The target is the transcriptional repressor PagR from a Flavobacteriales bacterium.

Target sequence: MIELKKLETASEMLKAIAHPMRIAIVDMLSDGKKLSVTEIHEALKIEQAVASHHLSILKNKGVLSHERMGKNCYYTLKHPRLSQIIICIDKCQNEI

Starting minibinder sequence: SPEARAEGAREIAEVILEMMDNASPEMRRRARRALRRAAREIISSGVGDVDAILSIFLEHLEKARDELEAEQ

All structures and binding outcomes described here are computed predictions, and none comes from a laboratory measurement.

The first design changes the binder's Met20 to His and Glu69 to Trp, and predicted binding is weaker than for the starting sequence. Met20, in helix 1, rests against the target's Ile89 and Cys92, while Glu69, in helix 3, only grazes target Ile96. The variant has no reliable placement. A polar ring may suit the nonpolar Ile89 patch poorly, though the bulky tryptophan could also be responsible.

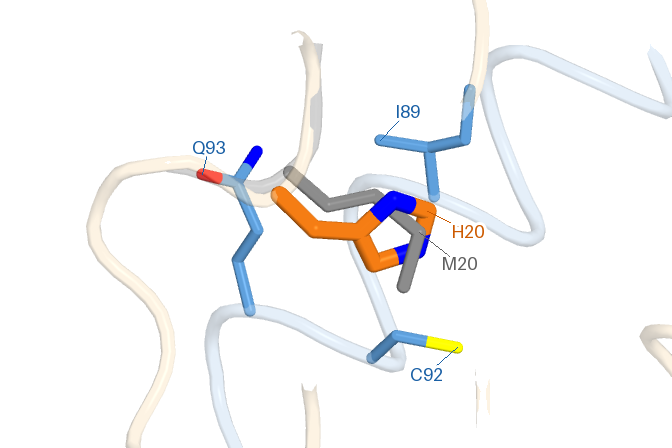
Met20 to His, overlaid on the earlier pose near target Ile89, Cys92 and Gln93; close-ups show the old side chain in gray, the new in orange and target residues in blue. In every panel, a dashed line is a polar contact in that particular model; only those that persist from model to model count as bonds in the text.

Changing the binder's Ile16 to Phe and Ile53 to Pro is predicted to impair binding. Ile16 in helix 1 meets target Ile89, and Ile53 in helix 3 meets target Lys6 and Leu7. The new binding mode is uncertain. Proline, lacking a backbone NH, may disrupt helix 3, and phenylalanine may crowd its site.

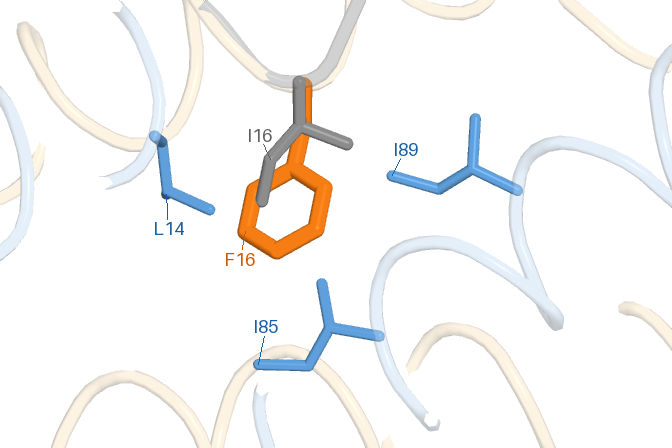
Ile16 to Phe, with target Leu14, Ile85 and Ile89.

With the binder's Ile42 changed to Ala and Ser55 to Pro, the modelled interface deteriorates. Ile42 in helix 2 lies against target Ile2, and Ser55 in helix 3 hydrogen-bonds to target Arg81. No dependable complex emerges, plausibly because alanine offers less nonpolar surface and proline removes a hydroxyl while straining the helix.

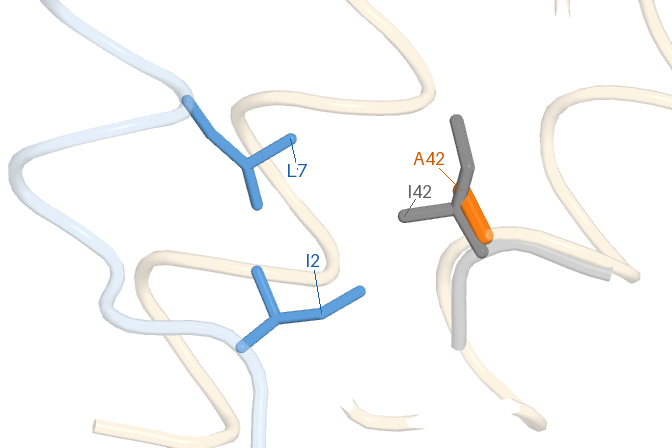
Ile42 to Ala, overlaid on the earlier pose beside target Ile2 and Leu7.

Two replacements in the binder's helix 1, Arg5 to Lys and Ala9 to Ile, are expected to hurt. Arg5 contacts target Ile2, and Ala9 just reaches target Leu7. The variant cannot be placed with confidence. Since lysine preserves the charge, crowding by the branched isoleucine is a reasonable but unproven explanation.

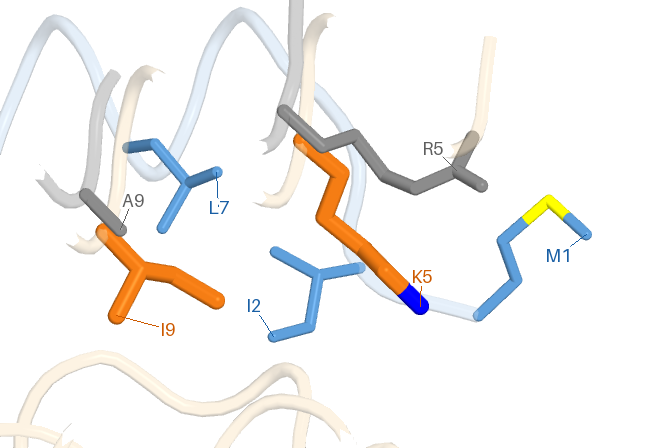
Arg5 to Lys and Ala9 to Ile, with target Met1, Ile2 and Leu7.

For the binder's Ile12 to Val together with Met20 to Gln, predicted binding is weaker. Ile12 in helix 1 sits against target Leu7, Ala10 and Ser11, and Met20 covers target Ile89 and Cys92. The new pose is unresolved. Both replacements reduce nonpolar surface, which may loosen the grip of this helix.

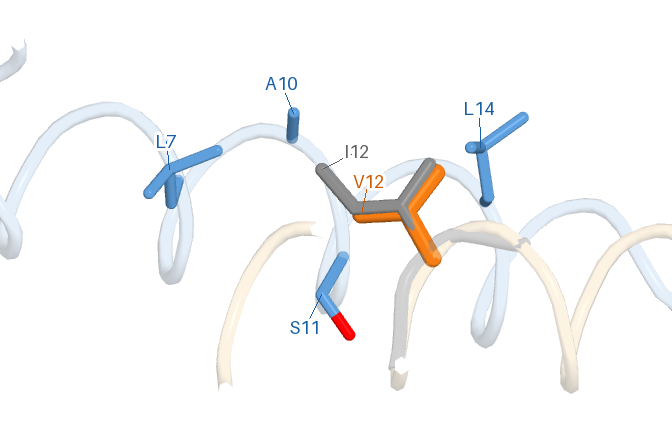
Ile12 to Val, overlaid on the earlier pose among target Leu7, Ala10, Ser11 and Leu14.

Changing the binder's Arg5 to Leu and Val50 to Ile is predicted to improve binding greatly, and this design becomes the running best. Leu5 keeps the contact with target Ile2 and adds target Leu4, which binder Ala4 gives up. Ile50, in helix 3, meets the same target residues as valine did: Lys6, Thr9, Met13 and His79. Binder Val47 also gains a backbone-to-backbone hydrogen bond with target Ile2. Better nonpolar packing around the target's N-terminal segment probably contributes, although the two replacements cannot be credited separately.

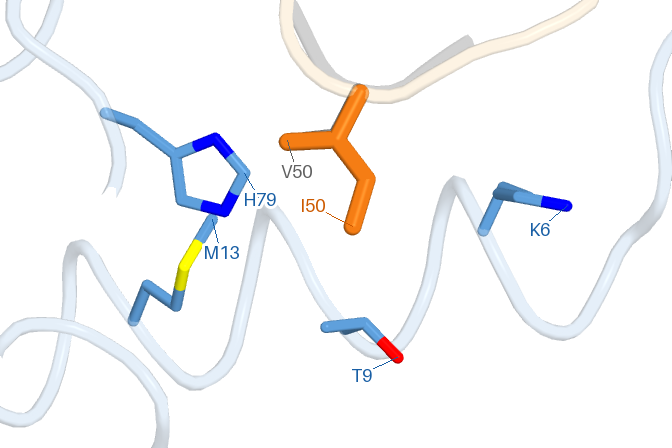
Val50 to Ile, with target Lys6, Thr9, Met13 and His79.

The modelled interface deteriorates sharply when the binder's Gly48 and Leu58 are both changed to Lys. Gly48, in the loop before helix 3, lightly brushes target Met1 and Lys6, while Leu58, within that helix, lies on target Gln84 and Ile85. No trustworthy pose results. Positive charge may be unwelcome both near Lys6 and against the nonpolar Ile85.

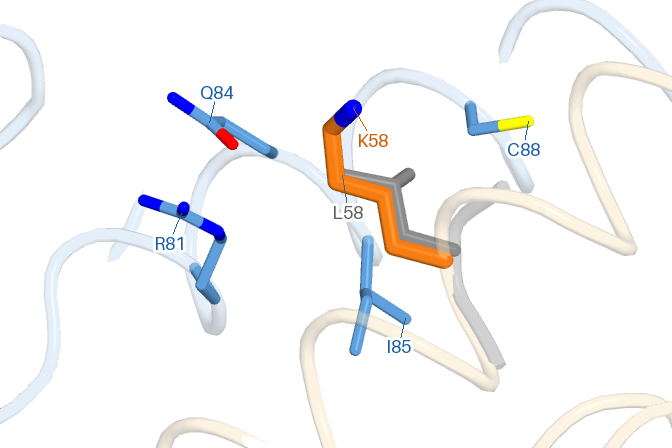
Leu58 to Lys, overlaid on the earlier pose near target Arg81, Gln84, Ile85 and Cys88.

Pairing the binder's Ala9 to Tyr with Met20 to Leu makes predicted binding much weaker. The slight contact of Ala9 with target Leu7 and the packing of Met20 on target Ile89 and Cys92 give way to an uncertain arrangement. Leucine keeps methionine's nonpolar character, so the far larger tyrosine is the likelier source of trouble.

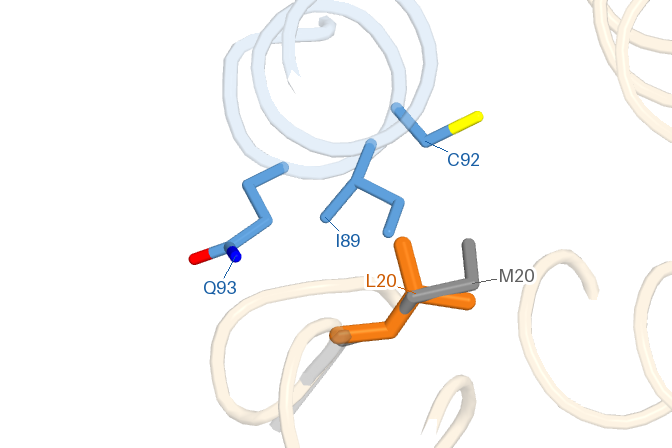
Met20 to Leu, with target Ile89, Cys92 and Gln93.

Changing the binder's Leu5 to Ser and Met20 to Pro is expected to hurt considerably, and the complex is left poorly defined. Serine is probably too small and polar to cover target Ile2 and Leu4 as leucine does. Proline may distort helix 1 where it meets target Ile89 and Cys92.

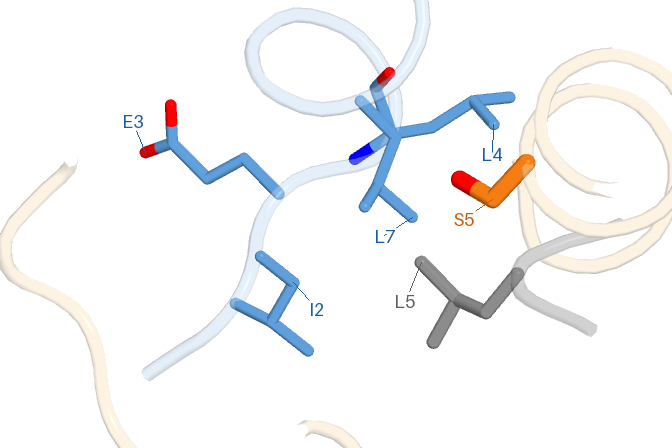
Leu5 to Ser, overlaid on the earlier pose near target Ile2, Glu3, Leu4 and Leu7.

A single replacement in the binder, Leu58 to Ile, is predicted to impair binding severely. Whereas leucine rests on target Gln84 and Ile85, isoleucine holds no consistent contact, and the binder shifts position. Hydrogen bonds from binder Val47 to target Ile2 and binder Asp51 to target His79 disappear, as does the contact of binder Ile53 with target Leu7. The two side chains are isomers, so shape appears decisive: branching next to the backbone may spoil the fit of helix 3.

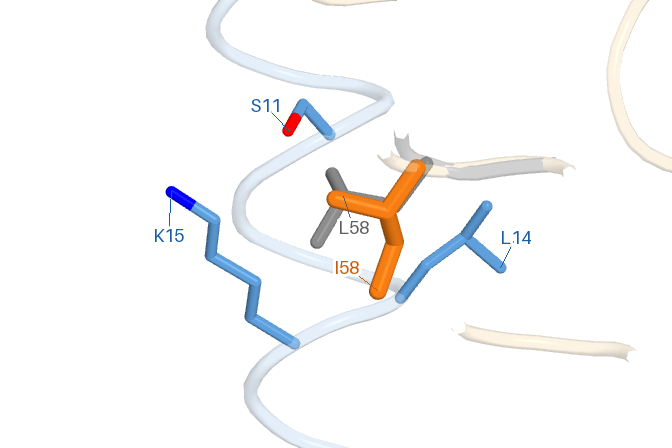
Leu58 to Ile, with the old binder overlaid on the new pose and target Ser11, Leu14 and Lys15 drawn.

With the binder's Val15 changed to Leu and Ala23 to Gly, predicted binding is far weaker. Val15 in helix 1 contacts target Leu14 and Lys15, and Ala23 in the following loop contacts target Gln93. The variant finds no convincing placement. Leucine may overfill its site, while glycine removes a methyl group and may loosen the loop.

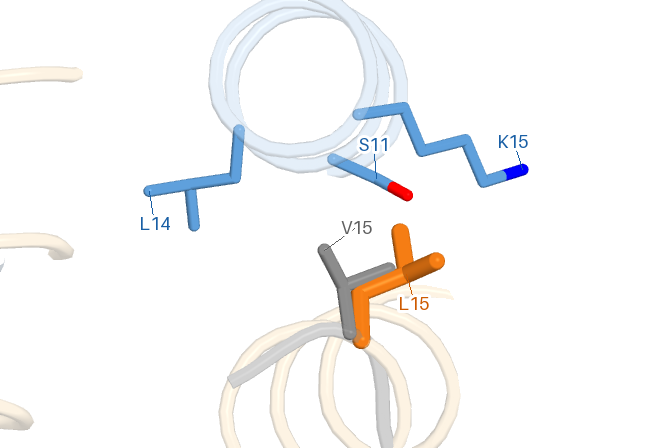
Val15 to Leu, overlaid on the earlier pose beside target Ser11, Leu14 and Lys15.

Returning the binder's Ile50 to Val while changing Arg65 to Trp causes the modelled interface to deteriorate markedly. Val50 retains target Thr9, Met13 and His79 but loses Lys6. In helix 3, Arg65 lies along target Lys91 and Cys92, whereas tryptophan reaches only Cys92. Binder Gly46 and Val47 lose their backbone hydrogen bonds to target Ile2, and binder Ala23 leaves target Gln93. Thinner contact at both ends of the interface may explain the result.

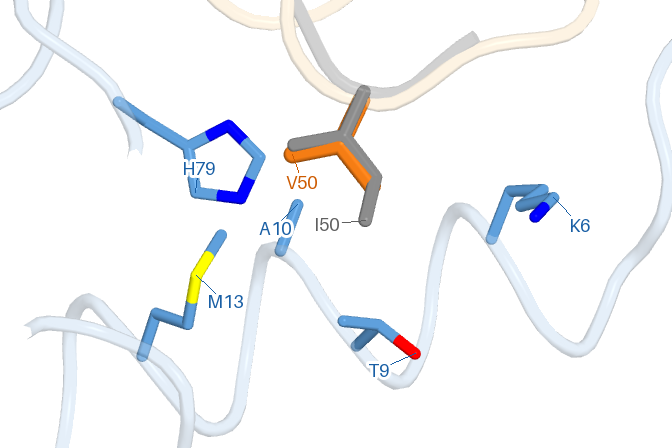
Ile50 to Val, with target Lys6, Thr9, Ala10, Met13 and His79.

Changing the binder's Asn22 to His and Met27 to Gln is expected to hurt substantially. His22, in the loop, preserves the packing and backbone hydrogen bond with target Gln93. Gln27, in helix 2, trades methionine's packing on target Cys92 for a hydrogen bond to that residue's backbone and contact with target Ile96. Binder Ala4 regains target Leu4, but binder Met20, Ala23 and Gly46 lose their links to target Cys92, Gln93 and Ile2, respectively. The new polar bond seems a poor substitute for nonpolar cover around Cys92.

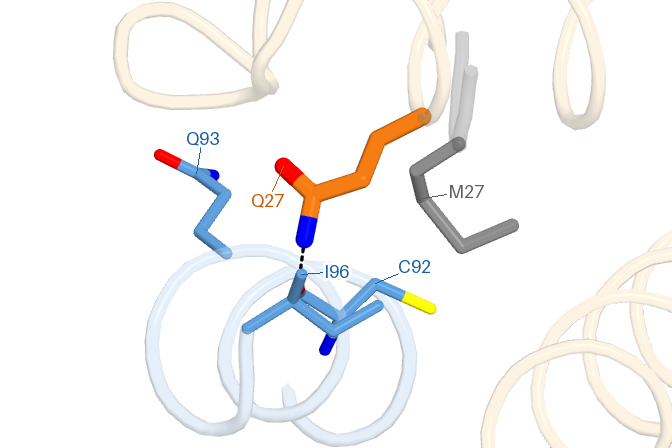
Met27 to Gln, with target Cys92, Gln93 and Ile96.

Predicted binding is much weaker after the binder's Glu11 is changed to Leu and Gly46 to Asp. Glu11 in helix 1 forms a salt bridge with target Lys15, whereas leucine only skims target Ser11. Asp46 loses glycine's backbone hydrogen bonds with target Met1 and Ile2, and neighbouring Val47 loses its bond too. The lost charge pair and a loop that may need glycine's flexibility are both plausible causes.

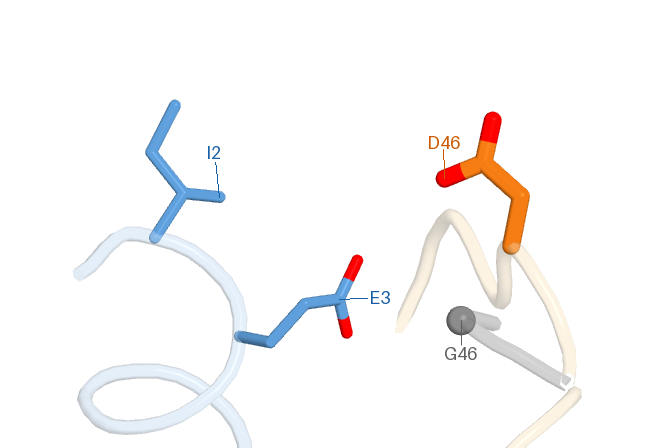
Gly46 to Asp, with target Ile2 and Glu3.

On its own, the binder's Met20 to Leu is predicted to improve binding, and the design becomes the running best, retaining Leu5 and Ile50. Leucine contacts target Ile89 and Cys92 just as methionine does. Binder Met19 loses target Ile86, and binder Gly46 and Val47 lose their backbone bonds to target Ile2, so the contacts do not explain the gain. The less flexible leucine may simply fit more snugly. This result also points to Tyr9 as the liability in the earlier design containing Leu20.

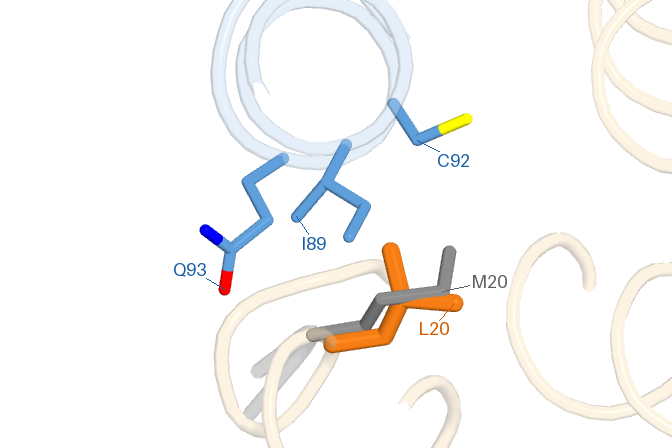
Met20 to Leu, with target Ile89, Cys92 and Gln93.

When the binder's Leu20 is changed to Phe and Ile50 to Met, the modelled interface deteriorates greatly and no secure pose remains. Leu20 fits against target Ile89 and Cys92, and Ile50 against target Lys6, Thr9 and His79. Both replacements are nonpolar, suggesting that size or shape matters at one or both sites.

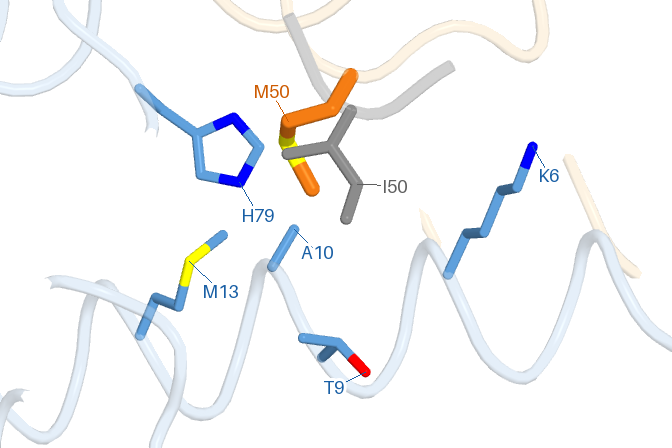
Ile50 to Met, with target Lys6, Thr9, Ala10, Met13 and His79.

Changing the binder's Gly48 to Asp and Glu62 to Arg makes predicted binding stronger, and both replacements join the running best. Where glycine only brushes target Met1 and Lys6, Asp48 rests against Met1 and Ile2 and makes a backbone hydrogen bond to Lys6. Its negative charge may also suit the nearby lysine. Arg62, in helix 3, contacts target Cys88 as glutamate did. The clearer contact change is at position 48, but its contribution is not isolated.

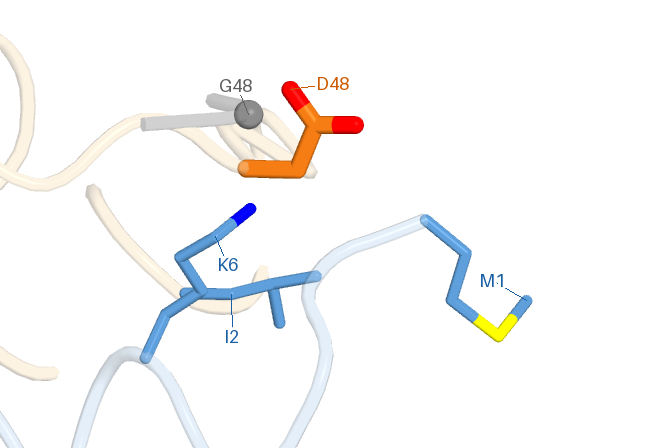
Gly48 to Asp, with target Met1, Ile2 and Lys6.

With the binder's Asp21 changed to Ser and Glu69 to Ile, predicted binding is essentially unchanged, and neither replacement is kept. Loop position 21 stays at the fringe of target Gln93, and position 69 contacts target Ile96 with either side chain. Binder Arg65 loses contact with target Cys88. These peripheral positions appear tolerant of this pair.

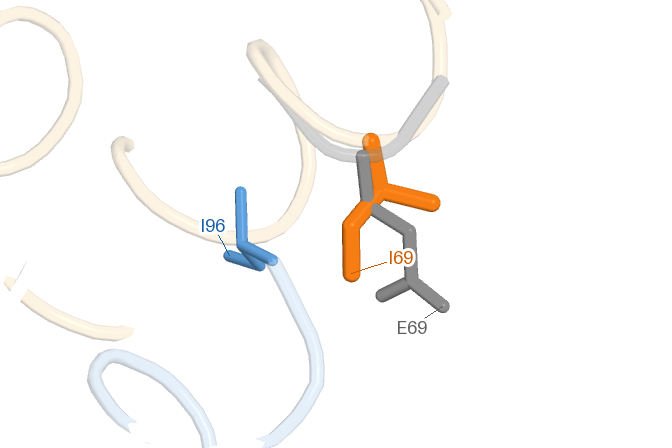
Glu69 to Ile, with target Ile96.

The best design overall carries Arg5 to Leu, Met20 to Leu, Gly48 to Asp, Val50 to Ile and Glu62 to Arg. Its interface is modelled with confidence, and its predicted binding is far stronger than that of the starting sequence.

Final sequence: SPEALAEGAREIAEVILEMLDNASPEMRRRARRALRRAAREIISSGVDDIDAILSIFLEHLRKARDELEAEQ

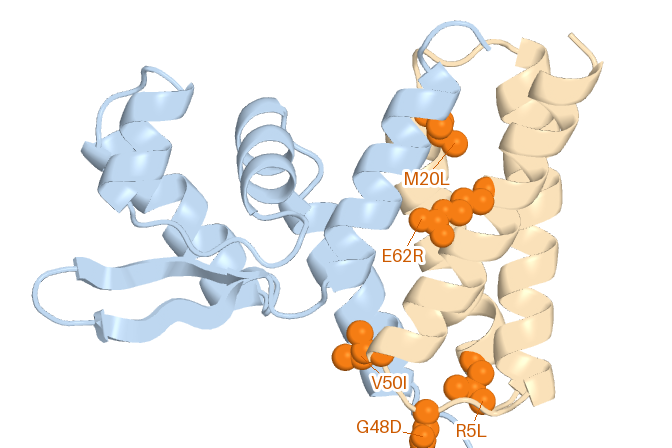
The final complex, with the target in pale blue, the binder in pale orange and side chains that differ from the start as orange spheres.

The predictions favor well-fitted aliphatic side chains on binder helices 1 and 3. At the target's N-terminal end, these are binder Leu5 against Ile2 and Leu4, Ile12 against Leu7 and Ala10, Val15 against Leu14, and Ile50 against Lys6, Thr9 and His79. Along the target's C-terminal helix, they are binder Leu54 and Leu58 against Ile85, and Ile16 and Leu20 against Ile89, with Met27 from helix 2 covering Cys92. The evidence is most direct for leucine at positions 20 and 58, the only sites changed alone.

The favored design surrounds this packing with polar contacts: binder Glu11 with target Lys15, Asn22 with Gln93, Asp48 with Lys6, Asp51 with His79 and Ser55 with Arg81. It also keeps glycine at binder position 46 and long arginine side chains at 62 and 65, near target Cys88.

The predictions disfavor isoleucine at binder position 58. Less certainly, because these replacements come in pairs, they also disfavor proline within the helices, bulky residues at position 9, polar or aromatic residues at 20, glutamine at 27, lysine at 48 or 58, and loss of the acidic side chain at 11.